Nanobody replacements against the Fe-S cluster assembly iron-binding protein IscA

Target, IscA from Micromonosporaceae: MLALTDNAVMAIRDLAAQQGAPETAGLRISHDPSDDSLLVAVTDQPDQGDQVMDNLGARLFLDPQAAKLLADKALDVSVEQGNVQFAFTNRDTSGAVWPSDQTIAP

Starting nanobody, numbered sequentially rather than by an antibody scheme: QVQLVESGGGLVQAGGSLRLSCAVSGRTDIIRDVGWFRQAPGKEREFVATILWLFGSTLYADSVKGRFTISRDTAKNMVFLQMNSLKIEDTALYYCAVELMRIYLGREPRKEYDYWGQGTQVTVSS

Backbone model:
């Protein structure tokens, strides 16, 4: 099961609060088979068949393939200077999180 | 899954202004940013400006800073390019383009615009 850092929980809650249905909104992650990437959306509800996670009001919706790909990962989400940063890291037996992240910025 | 339609191009005298519009439809929930690009005859396509869809942060090419302003209206799914102090060298076909919010596990991120409009012509005369 995908793990969420404290920052990810806070960021997902903040993003959901800006939606038209903040009580059900969350972050949706889906697999794009065309280039084997993950698409991210902020959406009001899950799609049919999504794995649904709710951690203290941080809702995450994973399509079946994304759920498989992310089962051994940790997600960190942060907002810096108006940019949102997403980072997926492997969880190892020591619990260490490697500083290897993908940044979304202009 | 995202469609883009540009409008607002035309003929304008040097020193004048134009406002371009980009209507965005389809899966707007997966958009990272909407950018403007331009291509003059015989030249390669060049970046002009981009705006993050959710957060509104902007980035401009050096050649247009201080003259062009990108903005958005998320309620109407519109992105605008206000072009002031136009120069003859701004003459080009202007495209809007969308980059999706993508993450690449264990790979270098690719900065690539996924969907493109058909373009709108801007012609600046002396």
């Amino acid at each position: 099961m995908l793990a969420l850092t404290d920052n990810a929980v806070m960021a997902i809650r903040d993003l959901a609060a800006q939606q038209g249905a903040p009580e059900t909104a969350g972050l949706r992650i889906s697999h794009d088979p065309s280039d084997d990437s993950l698409l991210v959306a902020v959406t009001d509800q899950p799609d049919q068949g999504d794995q649904v996670m709710d951690n203290l009001g941080a809702r995450l919706f994973l399509d079946p393939q994304a759920a498989k790909l992310l089962a051994d990962k940790a997600l960190d989400v942060s907002v810096e200077q108006g940019n949102v940063q997403f980072a997926f890291t492997n969880r190892d037996t020591s619990g260490a999180v490697w500083p290897s992240d993908q940044t979304i910025a202009p | 899954q995202v469609q883009l339609v540009e409008s607002g191009g035309g003929l304008v005298q040097a020193g004048g202004s134009l406002r371009l519009s980009c209507a965005v439809s389809g899966r707007t929930d997966i958009i990272r940013d909407v950018g403007w690009f331009r291509q003059a005859p015989g030249k390669e396509r060049e970046f002009v400006a981009t705006i993050l869809w959710l957060f509104g942060s902007t980035l401009y090419a050096d050649s247009v800073k201080g003259r062009f302003t990108i903005s958005r209206d998320t309620a109407k799914n519109m992105v605008f390019l206000q072009m002031n102090s136009l120069k003859i060298e701004d003459t080009a076909l202007y495209y809007c383009a969308v980059e999706l919010m993508r993450i690449y596990l264990g790979r270098e991120p690719r900065k690539e615009y996924d969907y493109w409009g058909q373009g709108t012509q801007v012609t600046v005369s002396s």

Every structure and outcome here is a computed prediction, and none is a laboratory measurement.

Mutant 1. D29L+L100M+I103L alters the starting binder, the initial running best. D29 rests on target A41 and L100 on target L39, while I103 pairs its backbone with target L38 and contacts V40, F86, F88 and Q102. Predicted engagement of the target wanes sharply. The binder repositions, L29 only grazes the target, M100 has no stable partner, and L103 loses target Q102. Poorer side-chain fit is plausible, but the three effects cannot be separated.

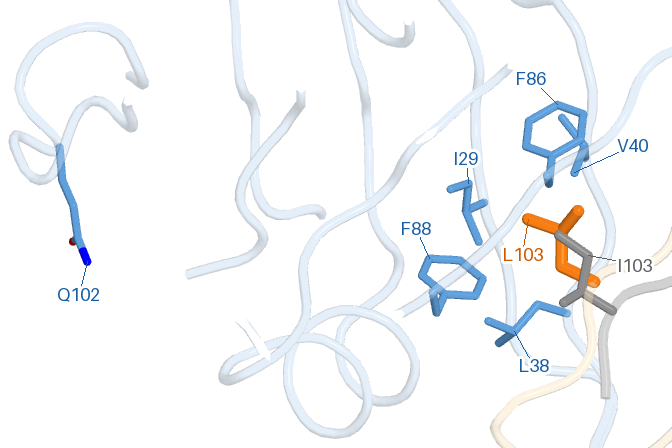
I103L near target L38, V40, F86 and F88, with the old side chain gray, the new one orange and target residues blue. Here and below, any dashes link polar atoms that lie close in one sampled model; a bond that most other predictions lack is treated as absent in the text.

Mutant 2. F55Q+T58Y changes CDR2, where F55 lies against target L15, G82 and V84, and T58 brushes target P106. The thing to know about this pair is that it weakens the predicted interaction. Q55 only skims the ring's former partners, and Y58 finds no lasting contact. A flexible amide probably covers this nonpolar patch less well than a ring.

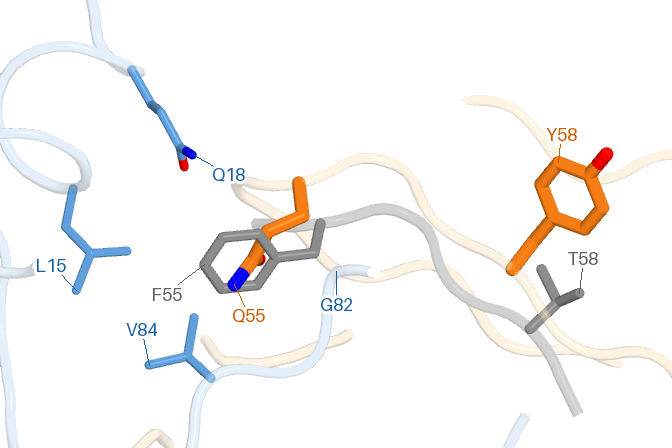
F55Q+T58Y with target L15, Q18, G82 and V84.

Mutant 3. L105M replaces a CDR3 leucine nestled against target L38, L70 and F88. Relative to the running best, it is likely neutral for binding. Methionine retains those partners and reaches target K73, suggesting that either large hydrophobic side chain serves. L105 stays.

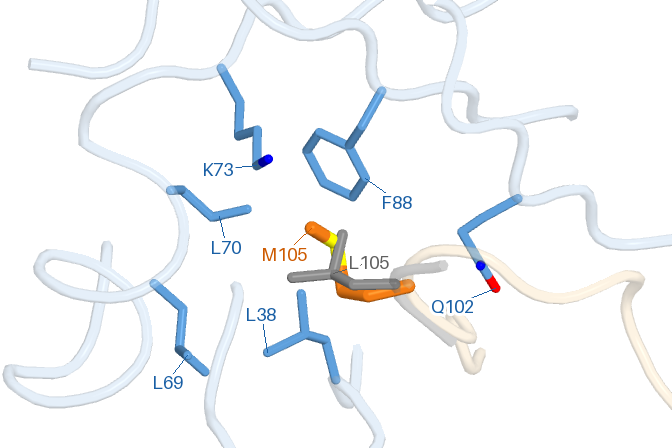
L105M with target L38, L70, K73 and F88.

Mutant 4. In R32N+Y104D+L105S, the outgoing R32 touches target I104 and A105, Y104 leans on target S37, and L105 meets target L38, L70 and F88. This binder is a much weaker predicted hit than the running best. It cannot be placed reliably, so its contacts are unknown. Losing hydrophobic bulk and adding an acid near target D35 and D36 are possible causes.

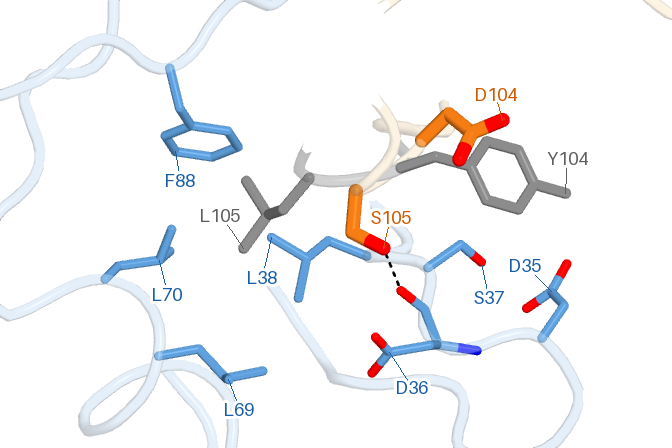
L105S+Y104D with target D35, D36, S37, L38, L70 and F88.

Mutant 5. L54V+R102A shortens two side chains. L54 grazes target V42, while R102 forms salt bridges with target D32 and D35, hydrogen-bonds to S37 and lies against L39. Modelled engagement falls steeply, and no trustworthy binding arrangement emerges. Alanine can supply neither charge nor side-chain hydrogen bonds, which makes it the likelier cause, though L54V is not tested alone.

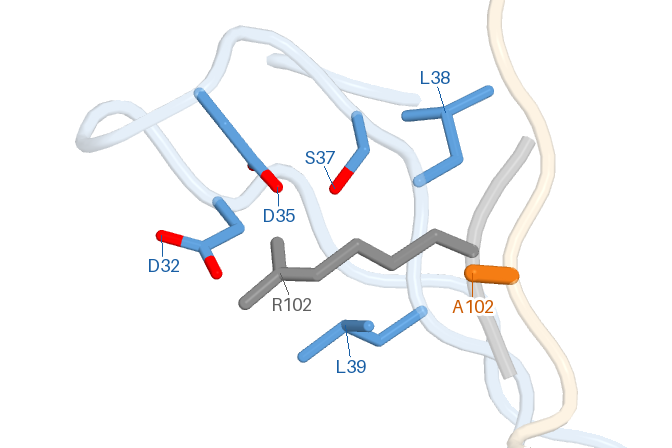
R102A with target D32, D35, S37 and L39.

Mutant 6. D29N+R32N+L100V affects residues touching target A41, I104 and A105, and L39, respectively. In the prediction, the set leaves the strength of the interaction about where it was, and it is not kept. The binder shifts, N29 hydrogen-bonds to the backbone of target V42, N32 bonds to that of target V84, and V100 still meets target L39. Tolerance of R32N here points toward the CDR3 replacements as the trouble in mutant 4.

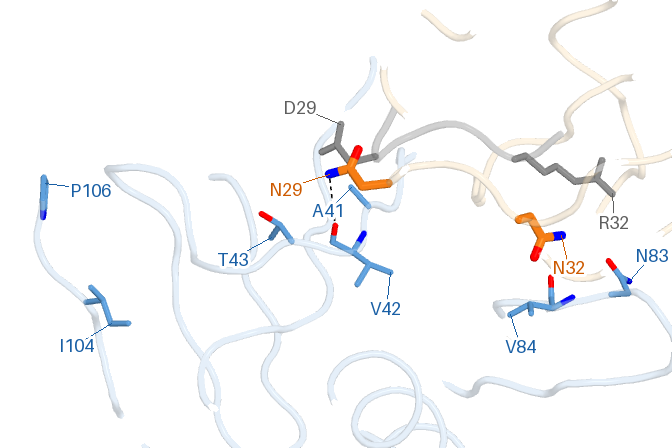
D29N+R32N with target A41, V42, N83 and V84.

Mutant 7. D29N+S57T replaces the aspartate on target A41 and a serine loosely touching target Q81, G82 and P106. The pair is likely beneficial for binding and becomes the running best. N29 bonds to the backbone of target V42 through both its main chain and its amide, and T57 bonds to the backbone of target Q81. Satisfying exposed backbone groups may explain the gain, though neither replacement is isolated.

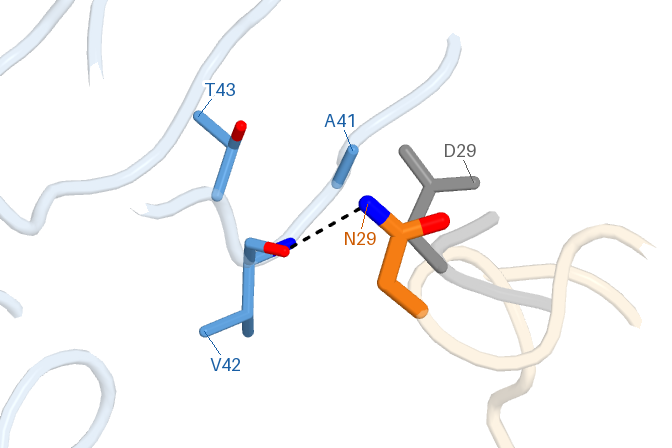
D29N with target A41, V42 and T43.

Mutant 8. L52I+L54N changes L52, now resting on target N83, and L54, which skims target L15 and V42. The resulting binder is a weaker predicted hit. N54 gains a hydrogen bond to target Q19, but I52 makes only glancing contact and binder R32 loses its bond to target N83. The new polar contact apparently does not repay the looser fit.

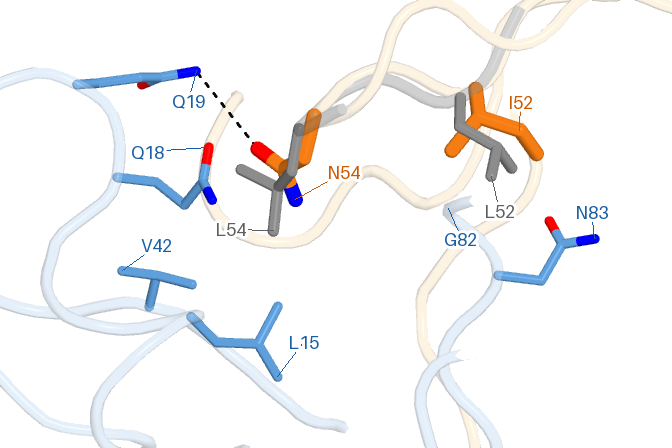
L52I+L54N with target L15, Q19, V42, G82 and N83.

Mutant 9. N29S+L52I+T57I replaces the residues bonded to target V42 and Q81, along with the leucine on target N83. Computed engagement drops heavily. The binder settles differently, with I52 against target P106 and both S29 and I57 making only faint contact. Isoleucine has no hydroxyl to offer, and losing the bonds to target V42, Q81 and N83 together probably matters.

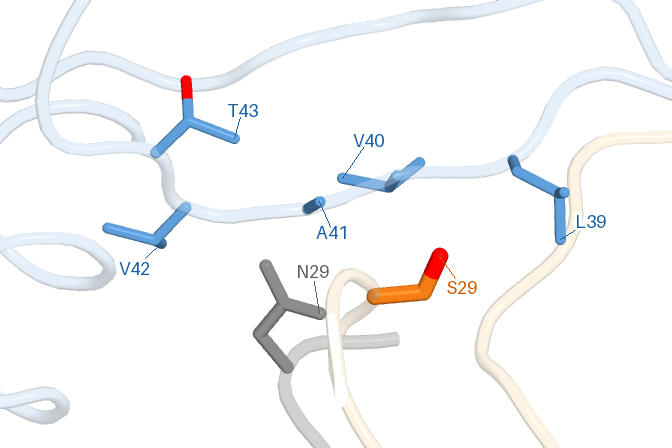
N29S with target L39, V40, A41 and V42.

Mutant 10. F55Y adds a hydroxyl to the ring lying on target L15, G82 and V84. The thing to know is that it strengthens the predicted interaction, so it joins the running best. Y55 keeps those contacts, adds target V79 and hydrogen-bonds to target D14 and Q18. Unlike glutamine, tyrosine seems able to cover the nonpolar patch while also reaching polar groups on the neighboring helix.

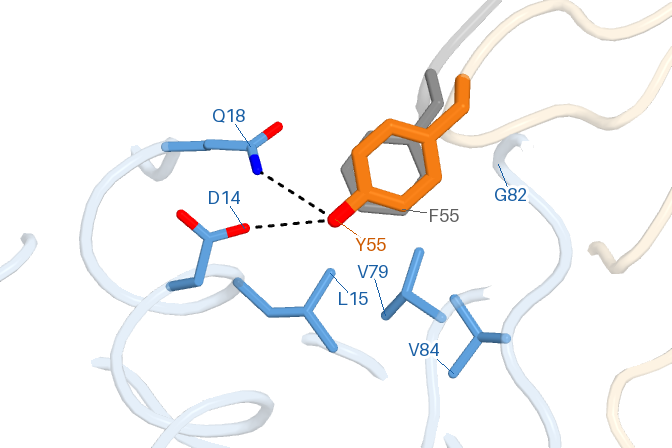
F55Y with target D14, L15, Q18, V79 and V84.

Mutant 11. R27G+L105G removes an arginine near the similarly charged target R28 and the leucine against target L38, L70 and F88. The pair is likely very detrimental to binding. G27 has no consistent partner, G105 just brushes target F88, and the bonds from N29 to target V42 and Y55 to target D14 disappear. An uncovered hydrophobic patch and floppier loops could both contribute.

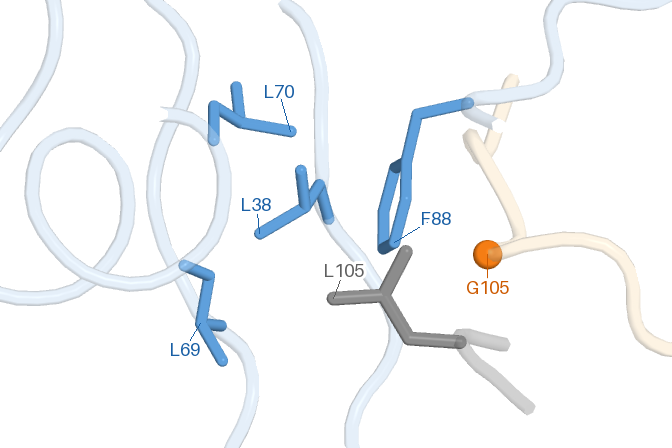
L105G with target L38, L69, L70 and F88.

Mutant 12. T57N replaces the threonine bonded to the backbone of target Q81. This binder is predicted to be a comparable hit to the running best, and T57 stays. Asparagine bonds to the same backbone, so amide and hydroxyl appear interchangeable here.

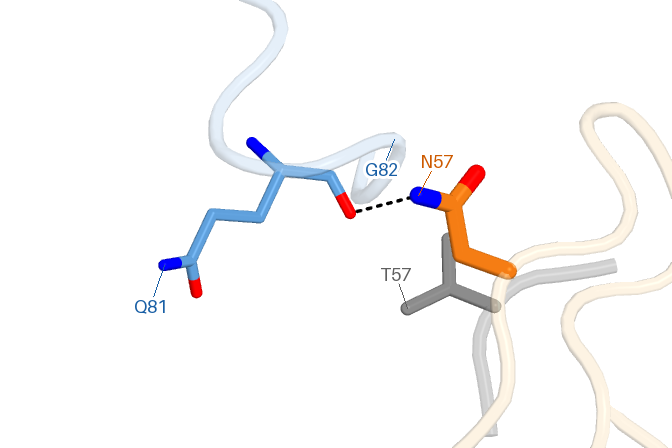
T57N with target Q81 and G82.

Mutant 13. Y104W enlarges the CDR3 ring that leans on target S37. Predicted engagement persists essentially unchanged, and Y104 stays. Tryptophan touches the same serine and gains no partner, so the extra ring area seems to go unused.

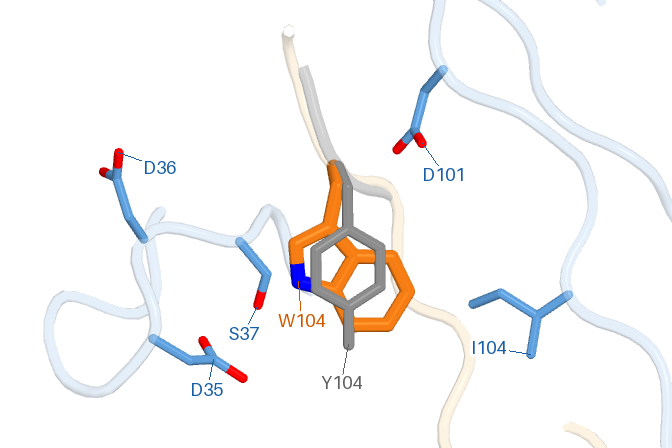
Y104W with target D35, D36 and S37.

Mutant 14. N29D+R32K+R107D changes three hydrogen-bonding residues: N29 bonds to target V42, R32 to target N83, and R107 to the backbone of target D35 and D36. Together they weaken the modelled interaction. D29 keeps only the main-chain bond, K32 hardly reaches target N83, and D107 disengages. Binder E108 also ends up near target D36. Added negative charge probably suits this acidic surface poorly.

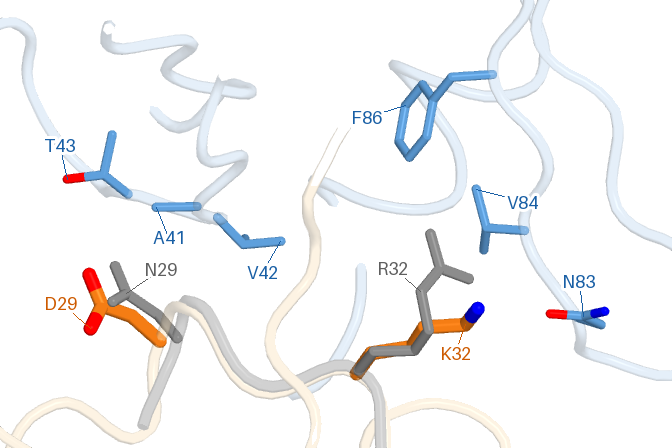
N29D+R32K with target A41, V42, N83 and V84.

Mutant 15. R32V+L52F+R107Y replaces both residues contacting target N83 and the arginine bonded to target D35 and D36. The set is likely to harm binding severely. The binder moves, F52 meets target Q19, and V32 and Y107 contribute little. N29 loses its bonds to target V42, and Y55 its bond to target D14. Trading polar contacts for differently shaped, more hydrophobic groups may disturb the whole fit.

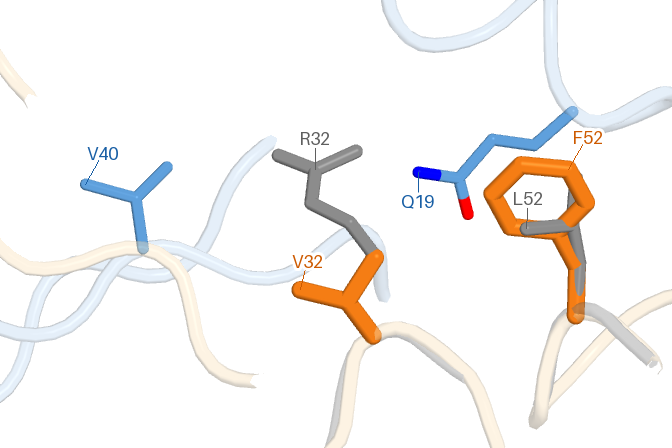
L52F+R32V with target Q19 and V40, the old binder overlaid on the new pose.

Mutant 16. R102G removes the side chain that pairs with target D32 and D35 and contacts S37 and L39. The binder is a far weaker predicted hit, with no dependable placement on the target. This single replacement agrees with mutant 5 and suggests that the arginine anchors CDR3, although glycine may also loosen the loop.

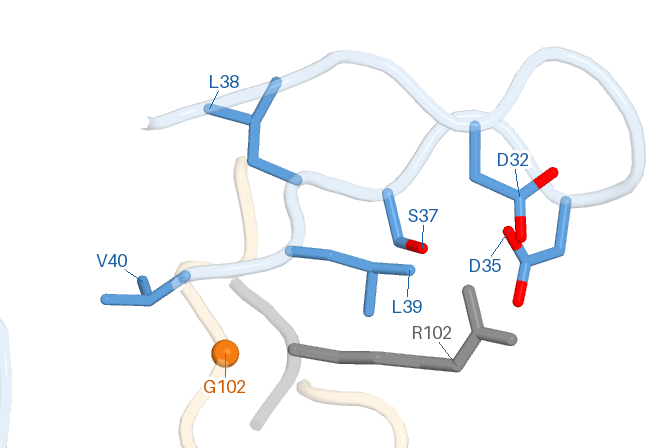
R102G with target D32, D35, S37 and L39.

Mutant 17. I30S+L54I+G106D changes I30 on target A41, L54 on target V42, and G106, which grazes target D101. Predicted engagement intensifies, and all three enter the running best. S30 touches target L39 and A41 and bonds to the backbone of V40, while I54 lies against target L15 and Q18. These gains may outweigh the acid D106 sitting near target D36 and the loss of N29's side-chain bond. No replacement can be credited alone.

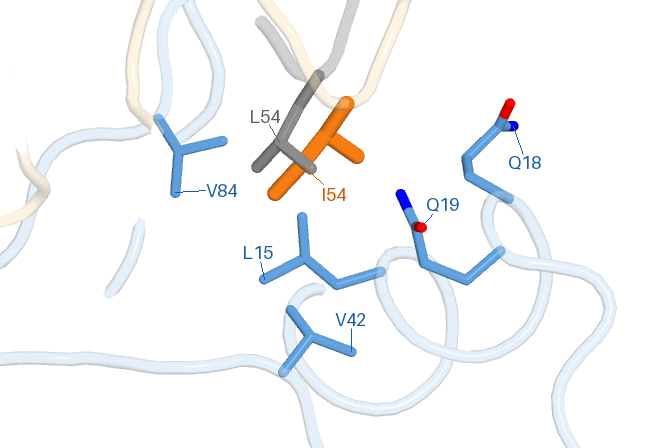
L54I with target L15, Q18, Q19 and V42.

Mutant 18. R27D+N29D+S30D makes CDR1 more acidic. R27 now forms a salt bridge with target D32 and touches L39, while N29 and S30 bond to the backbone of target V42 and V40, respectively. The thing to know is that the set weakens the predicted interaction. D29 keeps its main-chain bond, but D27 loses contact and D30 retains only target A41. Aspartate cannot replace the positive charge or the hydroxyl donor, which likely explains the decline.

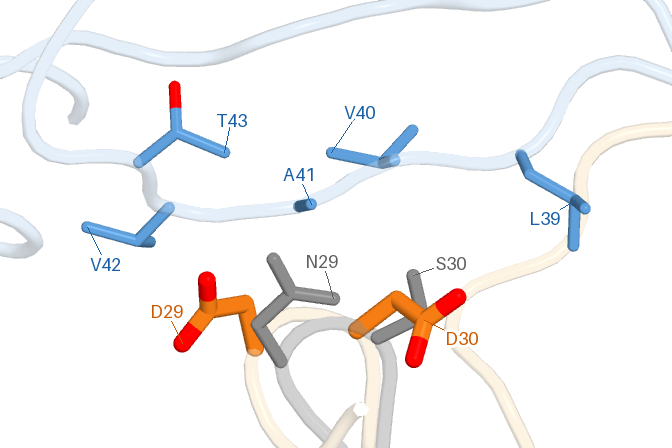
N29D+S30D with target L39, V40, A41 and V42.

Mutant 19. R27Y+L100I+L105T replaces the arginine paired with target D32, the leucine on target L39, and the leucine against target L38, L70 and F88. It is likely detrimental to binding relative to the running best. Y27 and I100 merely skim target L39, and T105 keeps target L38 but trades L70 and F88 for W98. The lost salt bridge and reduced hydrophobic coverage are both plausible causes.

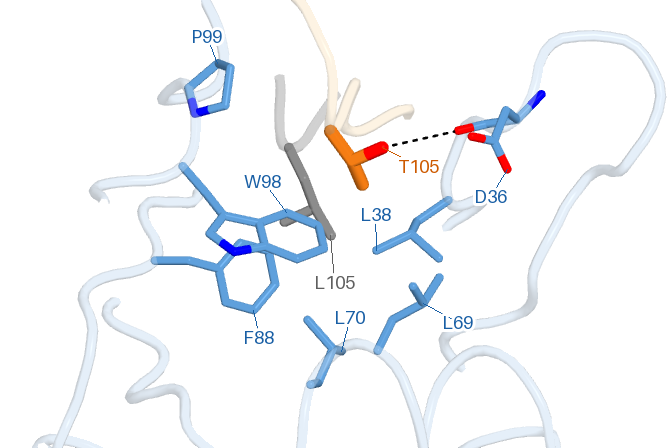
L105T with target L38, L70, F88 and W98.

The overall best is mutant 17, carrying D29N+I30S+L54I+F55Y+S57T+G106D. Its interface is confidently modelled, and it is predicted to bind far better than the start.

Final sequence: QVQLVESGGGLVQAGGSLRLSCAVSGRTNSIRDVGWFRQAPGKEREFVATILWIYGTTLYADSVKGRFTISRDTAKNMVFLQMNSLKIEDTALYYCAVELMRIYLDREPRKEYDYWGQGTQVTVSS

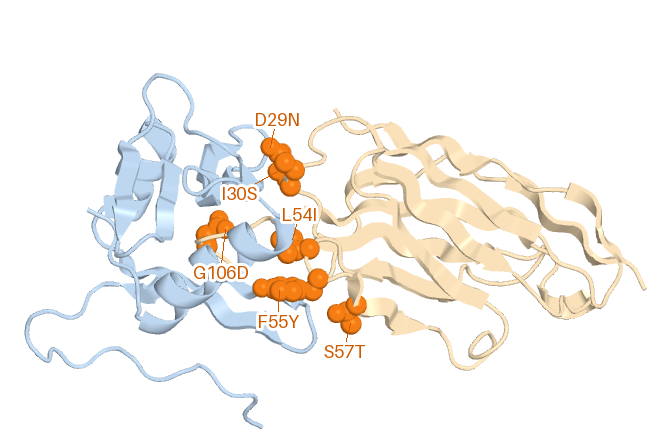
The final complex, with the target pale blue, the binder pale orange and side chains differing from the start as orange spheres.

The predictions favor a binder that hydrogen-bonds along the target strand from L38 to V42, using the backbones of N29, M101 and I103 and the small polar S30. They favor arginine at binder 102, facing target D32 and D35, with apparent support from R27. Hydrophobic M101 and I103 cover target V40 and F86, and binder 105 suits leucine or methionine against target L38, L70 and F88. At binder 55, tyrosine offers both a ring for target L15 and V84 and a hydroxyl for D14. Binder 57 accepts threonine or asparagine, and 104 either tyrosine or tryptophan.

The clearest thing to avoid is removing the R102 side chain. On evidence from combined replacements, the predictions also disfavor small residues at binder 105, losing the ring at 55, replacing L52, and adding several acids at once, although the single acid D106 is tolerated in the final design.